# Designing a minibinder against a bacterial IS3 family transposase

Target sequence: MPSYSEERKASVLKKMLPPHNQSVAEVSREEGISDATLYNWRTQAKQQGSPVPGSGKTSDQWSAEAKLAVVIETAALNESELSQYCREKGLYPEQVKEWKAACIQGQLLEVERRQQDREQARKDKKRIKALERERHRKEKALAETAAT

Starting binder: SEERRRKLLQEIYIVAQQLRRQLGPDRAVRLIKRYVRSREELEELRRRAEREGEDTTVYDIALEEFDQ

Structure prediction before any mutation:
């Protein structure tokens, strides 16, 4: 099992990160490095807080439920354990602390609730316009009938 | 450890109550079922809700479903 220099490893990892975003399979074929090795390197990069290509999301784009799961999972960790957890998940300890405080004040869920409220308001406006159009059609029909 | 477990249960309670208030009981029940390990822990969460005068529905649902 060959050992690789940190410089070689960083160069190969760069291909799997933005903006290149090459798949593990593509990099494995090009570089002659096993898929298992490349997956291990991506895991190590996550421990250093680097974004991982192919996830499609940063930690800030996670759902409120996913953020709250992190809050629970870190509840009993000391600073060293929290730092390790955050490196493994691609997080910063300050993010976790902010999410915990926001949860207590209901702030984390507020963003999702506001989005639901805005979508409902848009649906309501469309419905109101449809009802107004229906009312106008009926008023016009009644006026035409009365003219007979 | 028991100390760590107690801290985790406190956080589970806080998160579950926020989920219930903001998004409804179903999400809170799913969270509780994922992280609670025993009926005794779940009963402790329910007792806390009673002490604080909070809604216990989430914990009642979870207790009913615990062995399923």
């Amino acid at each position: 099992m060959p050992s690789y220099s940190e410089e070689r490893k960083a160069s190969v990892l760069k291909k799997m990160l933005p903006p290149h975003n090459q798949s593990v399979a593509e990099v494995s074929r090009e570089e002659g490095i096993s898929d298992a090795t490349l997956y291990n390197w991506r895991t190590q990069a996550k421990q250093q807080g680097s974004p991982v290509p192919g996830s499609g999301k940063t930690s800030d784009q996670w759902s409120a439920e996913a953020k709250l799961a992190v809050v629970i999972e870190t509840a009993a960790l000391n600073e060293s354990e929290l730092s390790q957890y955050c490196r493994e998940k691609g997080l910063y300890p300050e993010q976790v602390k902010e999410w915990k405080a926001a949860c207590i004040q209901g702030q984390l869920l507020e963003v999702e609730r506001r989005q639901q409220d805005r979508e409902q308001a848009r649906k309501d406006k469309k419905r109101i316009k449809a009802l107004e159009r229906e009312r106008h059609r009926k008023e016009k029909a009644l006026a035409e009938t009365a003219a007979t | 450890s028991e100390e760590r477990r107690r801290k985790l249960l406190q956080e589970i309670y806080i998160v579950a109550q926020q989920l219930r208030r903001q998004l409804g009981p179903d999400r809170a029940v799913r969270l509780i079922k994922r992280y609670v390990r025993s009926r005794e822990e779940l009963e402790e969460l329910r007792r806390r809700a009673e002490r604080e005068g909070e809604d216990t529905t989430v914990y009642d649902i979870a207790l009913e479903e615990f062995d399923q």

All structures and outcomes below are predictions from a structural model, plausible but untested by experiment.

## 1. Q18T

What happens when glutamine 18, in the binder's first helix, becomes the shorter, branched threonine?

Result: Q18T is predicted to be neutral, and the starting design remains the running best. The starting binder has no reliable placement on the target. In the candidate, T18 only grazes target C103, apparently too little contact to matter.

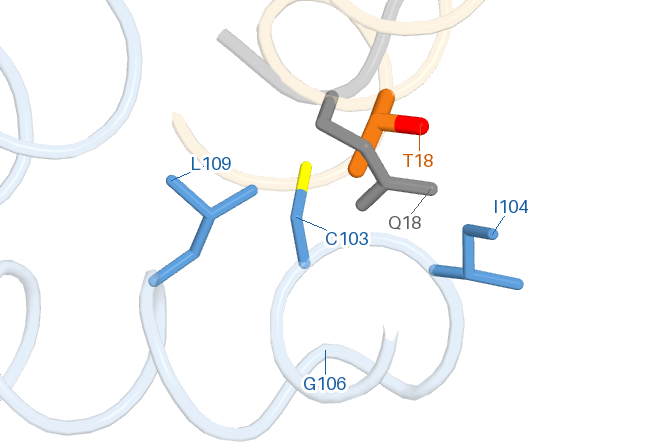
Q18T near target C103, I104, G106 and L109, with the old side chain in gray, the new one in orange and target residues in blue. In every panel, a dashed line is a polar contact in that particular model; the text follows the consensus of the predictions, so the two can differ.

## 2. Q18M

How does the same position respond to methionine, which is long, flexible and nonpolar?

Result: The calculation neither favors nor disfavors Q18M. The binder's placement is uncertain with either residue, so a greasier side chain here does not seem enough to anchor it.

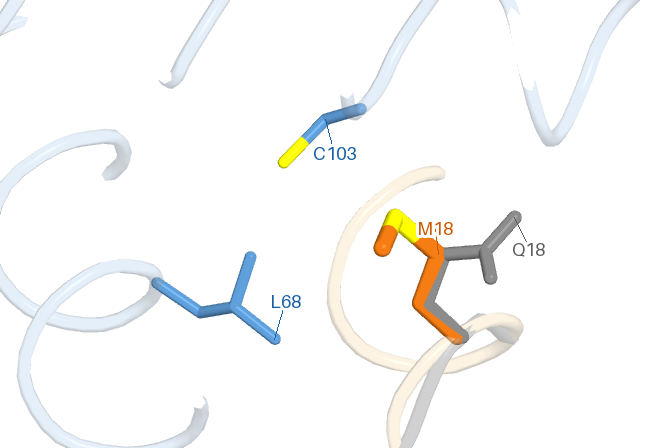
Q18M with target L68 and C103.

## 3. E11Q

Does it matter if glutamate 11, also in helix 1, keeps its shape but loses its charge?

Result: E11Q is predicted to be harmless, though no improvement. The binder still finds no definite position, and at this stage the charge appears to count for little.

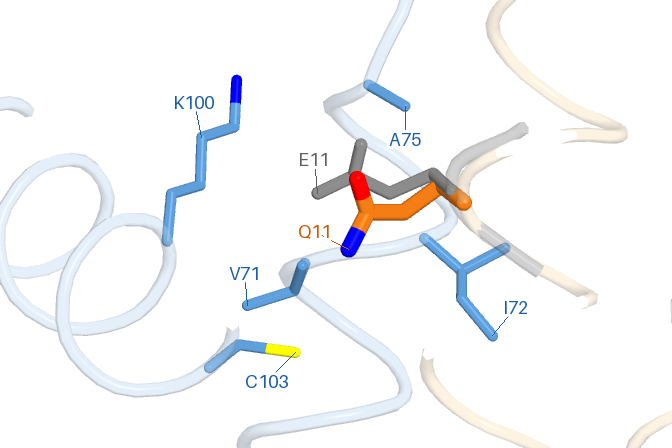
E11Q with target V71, I72, A75, K100 and C103.

## 4. L31F

What does an aromatic ring do in place of leucine 31, in the binder's second helix?

Result: L31F underperforms in silico. Phenylalanine is bulkier and more rigid than leucine and may fit less easily, but neither design docks clearly enough for contacts to explain the loss.

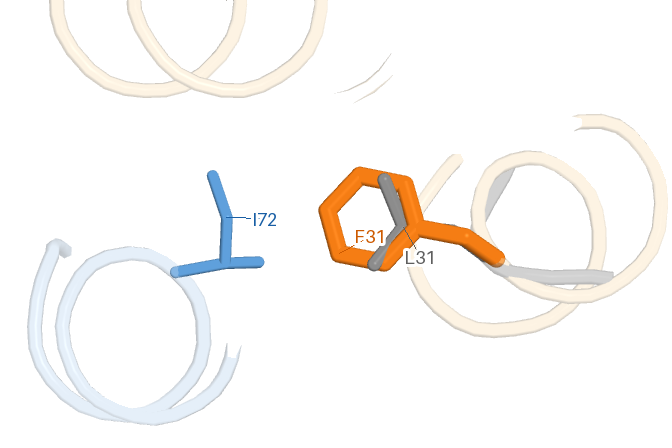
L31F beside target I72.

## 5. E11D

What if binder position 11 keeps its negative charge on a shorter side chain?

Result: E11D is predicted to be deleterious. There are no dependable contacts to compare. Since glutamine is tolerated here, the cause may be aspartate's shorter reach or its weaker tendency to form a helix.

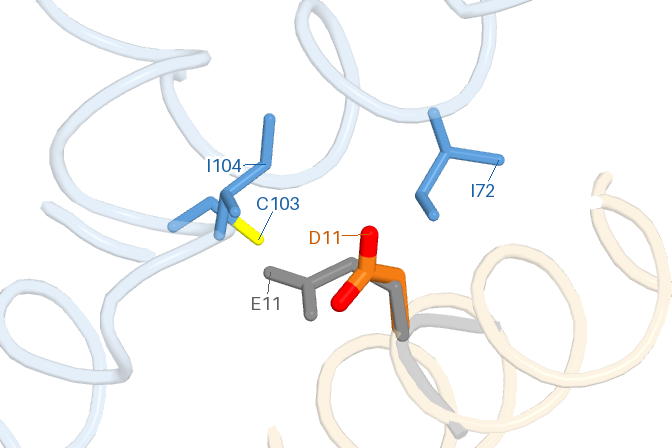
E11D with target I72, C103 and I104.

## 6. R27M

How does the binder fare when arginine 27, in helix 2, becomes methionine?

Result: The calculation disfavors R27M. The mutation removes a positive charge while keeping a long side chain, but with both placements uncertain, the loss cannot be traced to a target contact.

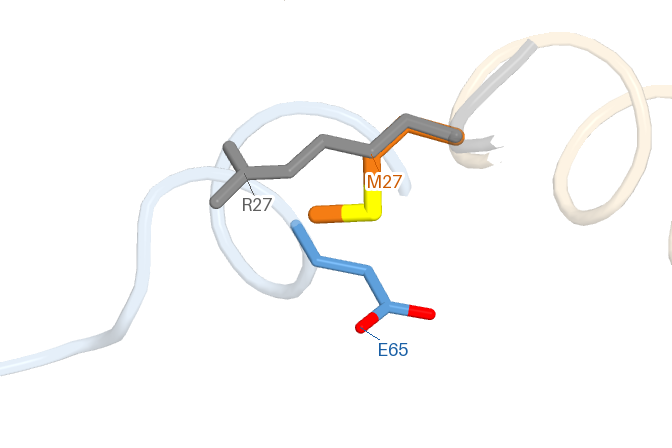
R27M near target E65.

## 7. Q22A

What follows from trimming glutamine 22, late in helix 1, to alanine?

Result: Q22A is predicted to make little difference. Alanine suits a helix but offers only a methyl group, and the binder remains unsettled on the target. The starting design is still the running best.

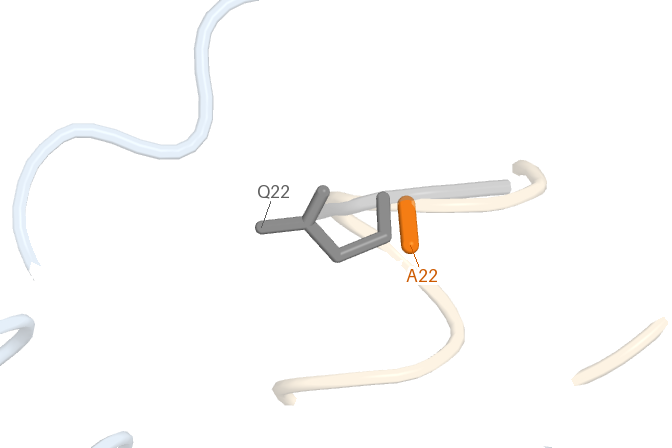
Q22A, with no target residue close enough to be drawn.

## 8. L8V

What is the effect of replacing leucine 8, early in helix 1, with the smaller valine?

Result: L8V is predicted to be beneficial and becomes the running best. The previously unplaced binder now sits with V8 lightly brushing target I72, A75 and A76. In this arrangement, binder I12 rests against target I72 and binder R4 reaches target A76 and E81. Valine's own contacts are faint, so it may work by letting the helix approach a patch of small, nonpolar side chains.

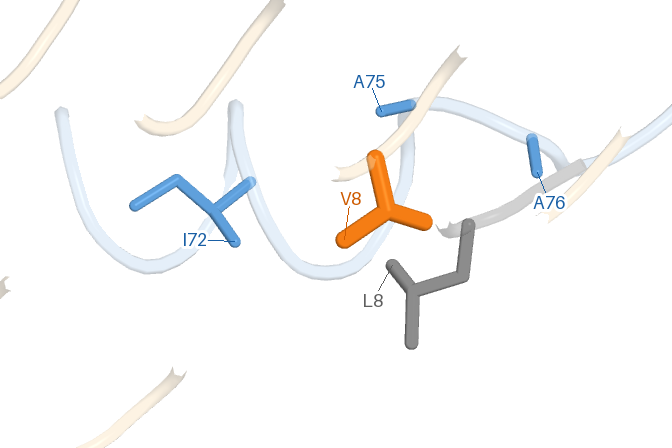
L8V with target I72, A75 and A76.

## 9. R4Y

What happens if tyrosine replaces arginine 4, near the start of helix 1?

Result: R4Y is predicted to be harmful. Binder R4 lies against target A76 and forms a salt bridge, a pairing of opposite charges, with target E81. Tyrosine cannot supply that charge, which may be why the candidate loses its defined position.

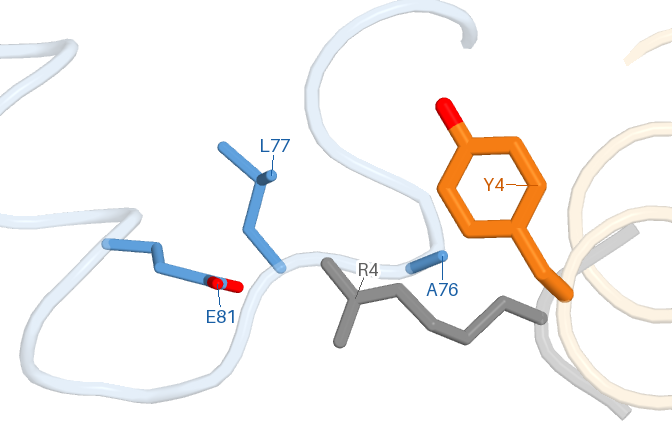
R4Y with target A76, L77 and E81.

## 10. I12D

How does aspartate compare with isoleucine at position 12 of helix 1?

Result: I12D is strongly disfavored by the calculation. Binder I12 makes a hydrophobic contact with target I72, whereas the candidate has no trustworthy placement at all. A charge pressed against a hydrocarbon gives up water without gaining a partner, a likely source of the large penalty.

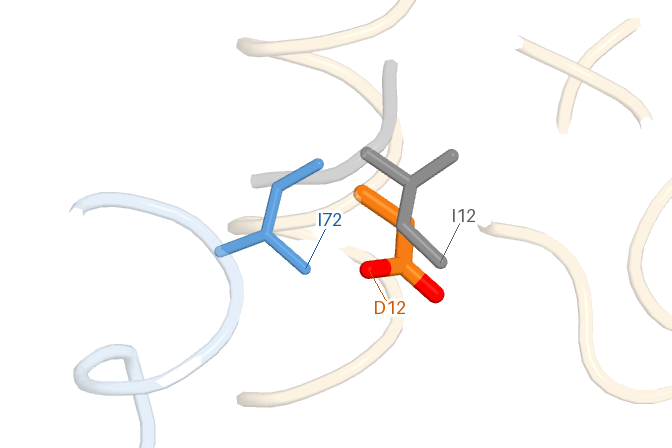
I12D beside target I72.

## 11. E54M

What does methionine do in place of glutamate 54, in a loop of the binder?

Result: E54M outperforms the running best in silico and takes its place alongside L8V in the design. Binder E54 has no lasting target contact, while M54 nestles against target E110, V111 and R114. Methionine plausibly suits the valine and the hydrocarbon stems of its charged neighbors, and it avoids putting an acid near target E110.

The whole binder also shifts. Its I14 now meets target Q107, its L23 meets target E65 and its Y35 meets target E73, so the gain may extend well beyond the loop.

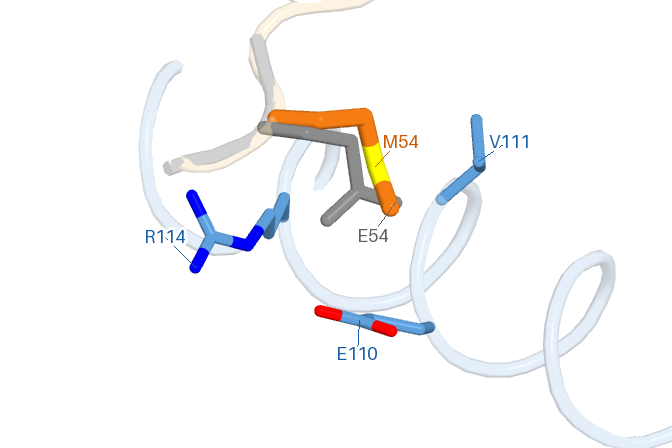
E54M with target E110, V111 and R114.

## 12. L23E

What if leucine 23, at the end of helix 1, becomes a charged glutamate?

Result: L23E is predicted to be helpful and joins the running best. Binder L23 lies against target E65, whereas E23 lies against target A64. Elsewhere, binder E11 gains contact and a salt bridge with target K100, and binder Q17 settles against target Q107. Because E23 forms no salt bridge itself, the benefit may come from a small readjustment of the helix.

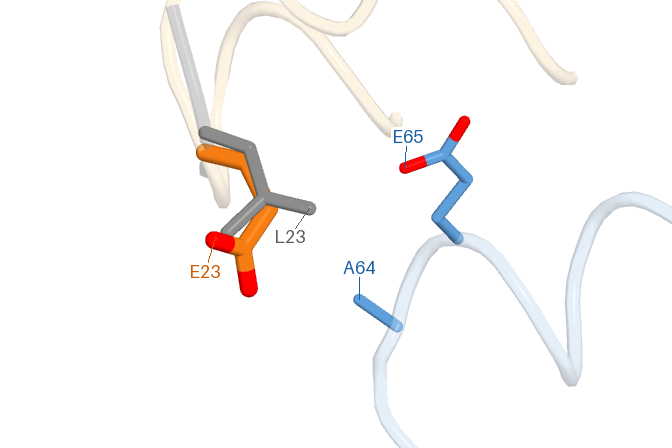
L23E with target A64 and E65.

## 13. R21P

How does helix 1 respond to proline in place of arginine 21?

Result: R21P is predicted to be severely deleterious. Binder R21 lies across target G106 and E110 and hydrogen-bonds to target Q107. With P21, the binder can no longer be placed reliably. Proline lacks both arginine's reach and the backbone NH that a helix uses, so it probably damages the contacts and their scaffold together.

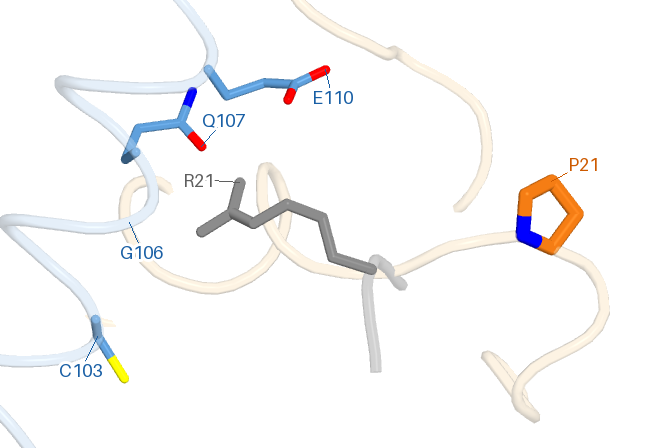
R21P with target C103, G106, Q107 and E110.

## 14. I14Y/V15A

What happens when neighbors in helix 1 change together, isoleucine 14 growing to tyrosine and valine 15 shrinking to alanine?

Result: The calculation favors I14Y/V15A, and both mutations enter the running best. Binder I14 contacts target C103 and I104, while Y14 contacts target I104 and Q107. Binder V15 touches target L68, V71 and I72, and A15 keeps L68 and I72.

Binder E11 gives up target K100, salt bridge included, and moves against target V71. In helix 2, binder L31 gains target A69 and binder R34 pairs with target E73. A smaller residue at 15 may let both helices sit more snugly, but this candidate cannot divide the credit between the mutations.

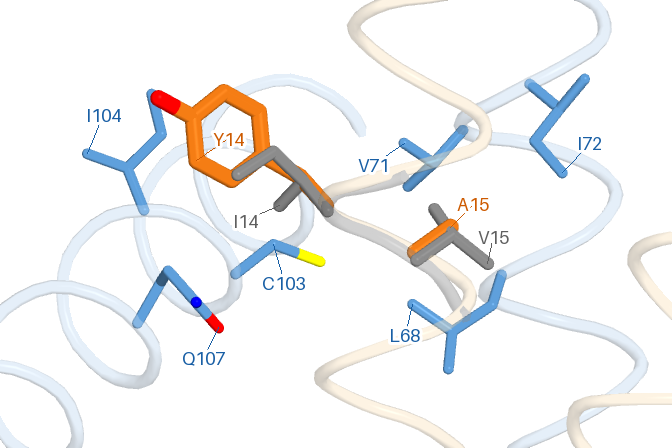
I14Y/V15A with target L68, V71, I72, C103, I104 and Q107.

## 15. I12M/Q17E

What comes of changing isoleucine 12 to methionine and glutamine 17 to glutamate, both in helix 1?

Result: I12M/Q17E underperforms by a wide margin in silico. Binder M12 keeps isoleucine's contact with target I72. Binder Q17 rests against target Q107, but E17 instead forms a salt bridge with target R114 while sitting near the negative target E110. Binder Y13 loses its contact and hydrogen bond with target Q107, and binder Y14 loses target I104. Repulsion and lost packing seem to outweigh the new bridge, though this pair alone cannot show which mutation is responsible.

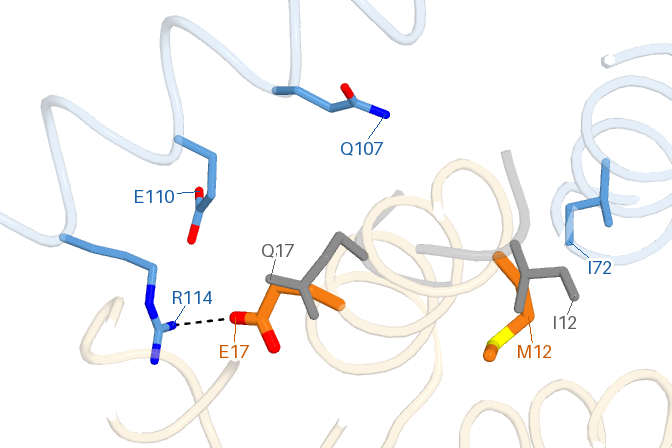
I12M/Q17E with target I72, Q107, E110 and R114.

## 16. Q22L

How does a hydrophobic leucine fare in place of the binder's glutamine 22?

Result: Q22L is predicted to be neutral and is not kept. Binder Q22 only skims target A64 and L68, and L22 skims A64 alone. Together with the earlier indifference to alanine, this suggests a position at the rim of the interface, where side-chain identity matters little.

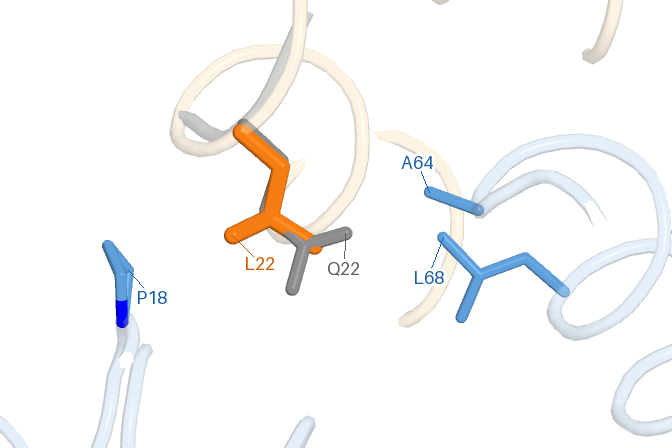
Q22L with target P18, A64 and L68.

## 17. D26R

What does reversing the charge of aspartate 26, in helix 2, do?

Result: D26R performs about as well as the running best in silico, which stays unchanged. Neither side chain keeps a contact with the target. Elsewhere, the backbone of binder G53 gains a hydrogen bond to target R114, and binder M54 reaches target Q107. Binder R20 escapes the like charge of target R114, while binder E52 loses target V111. These distant changes appear to have little net effect.

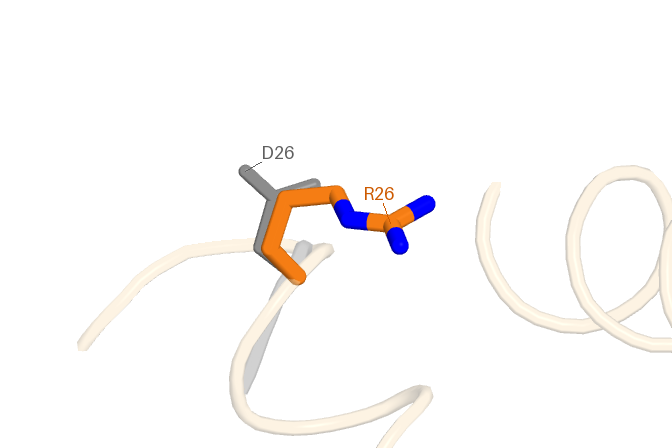
D26R, with no target residue near enough to be drawn.

## 18. Y14L

What if the binder's tyrosine 14 becomes leucine?

Result: Y14L is predicted to be harmless but brings no gain, so tyrosine stays. Binder Y14 touches target I104 and Q107, while L14 retains only Q107. The ring and its contact with target I104 therefore look dispensable. This hints that V15A matters in the earlier pair, although it is never tested alone.

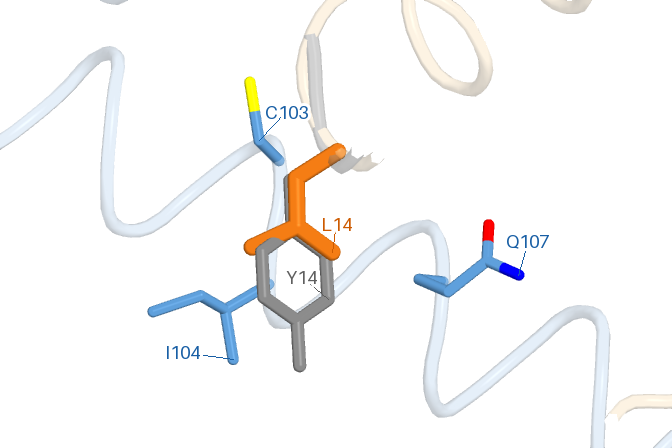
Y14L with target C103, I104 and Q107.

## 19. Q17E

What does glutamate at binder position 17 do when I12 is left in place?

Result: On its own, Q17E is predicted to be harmful. Binder Q17's contact with target Q107 gives way to an acid near target E110. Binder Y13 loses its contact and hydrogen bond with target Q107, and binder R21 loses its hydrogen bond to the same residue. Repulsion probably unsettles this cluster. Q17E thus seems to explain part of the larger loss from I12M/Q17E, with methionine perhaps adding the rest.

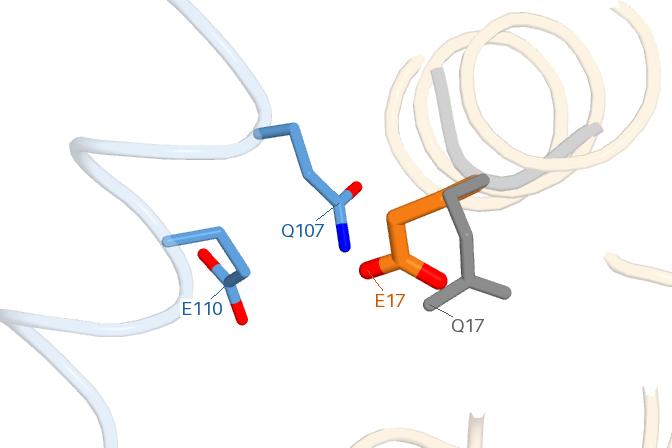
Q17E with target Q107 and E110.

## The best design and what the predictions favor

The best design carries L8V/I14Y/V15A/L23E/E54M. It far outperforms the starting binder in silico, and its interface is modelled with confidence.

Final binder: SEERRRKVLQEIYYAAQQLRRQEGPDRAVRLIKRYVRSREELEELRRRAEREGMDTTVYDIALEEFDQ

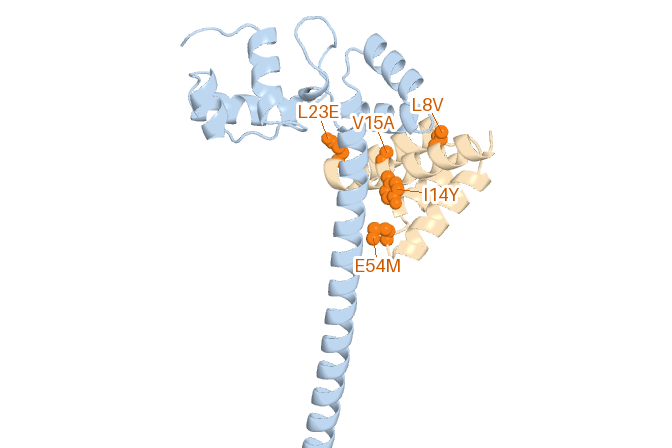
The final complex, with the target in pale blue, the binder in pale orange and side chains that differ from the start as orange spheres.

The predictions favor a helix laid along the target's nonpolar surface around L68, V71, I72 and A75. Binder E11, I12, A15, Q18 and L19 cover this surface, with L31 and Y35 joining from helix 2 at target A69 and I72. Position 12 appears to need a hydrophobic side chain, with isoleucine the best supported. Valine is favored at 8, and alanine at 15 is favored as part of a pair with tyrosine at 14, where leucine does about as well.

The other focus is target Q107, which hydrogen-bonds with binder Y13, R21 and E52 and touches binder Y14 and Q17. Here the calculation favors neutral glutamine over glutamate at 17, the long, positive arginine at 21, and methionine at loop position 54 against target V111 and its neighbors.

Around the edges, modelled salt bridges join binder R4 to target E81, binder R30 to target E65, binder R34 to target E73, and binder R20 and R21 to target E110. Of these arginines, only R4 and R21 are replaced in a candidate, both with predicted losses. Glutamate is favored over leucine at binder position 23, while positions 22 and 26 tolerate the changes tried.

The predictions advise against an acid at binder position 12 or 17, proline at 21 and tyrosine at 4. On weaker evidence from unsettled early models, they also disfavor aspartate at 11, methionine at 27 and phenylalanine at 31.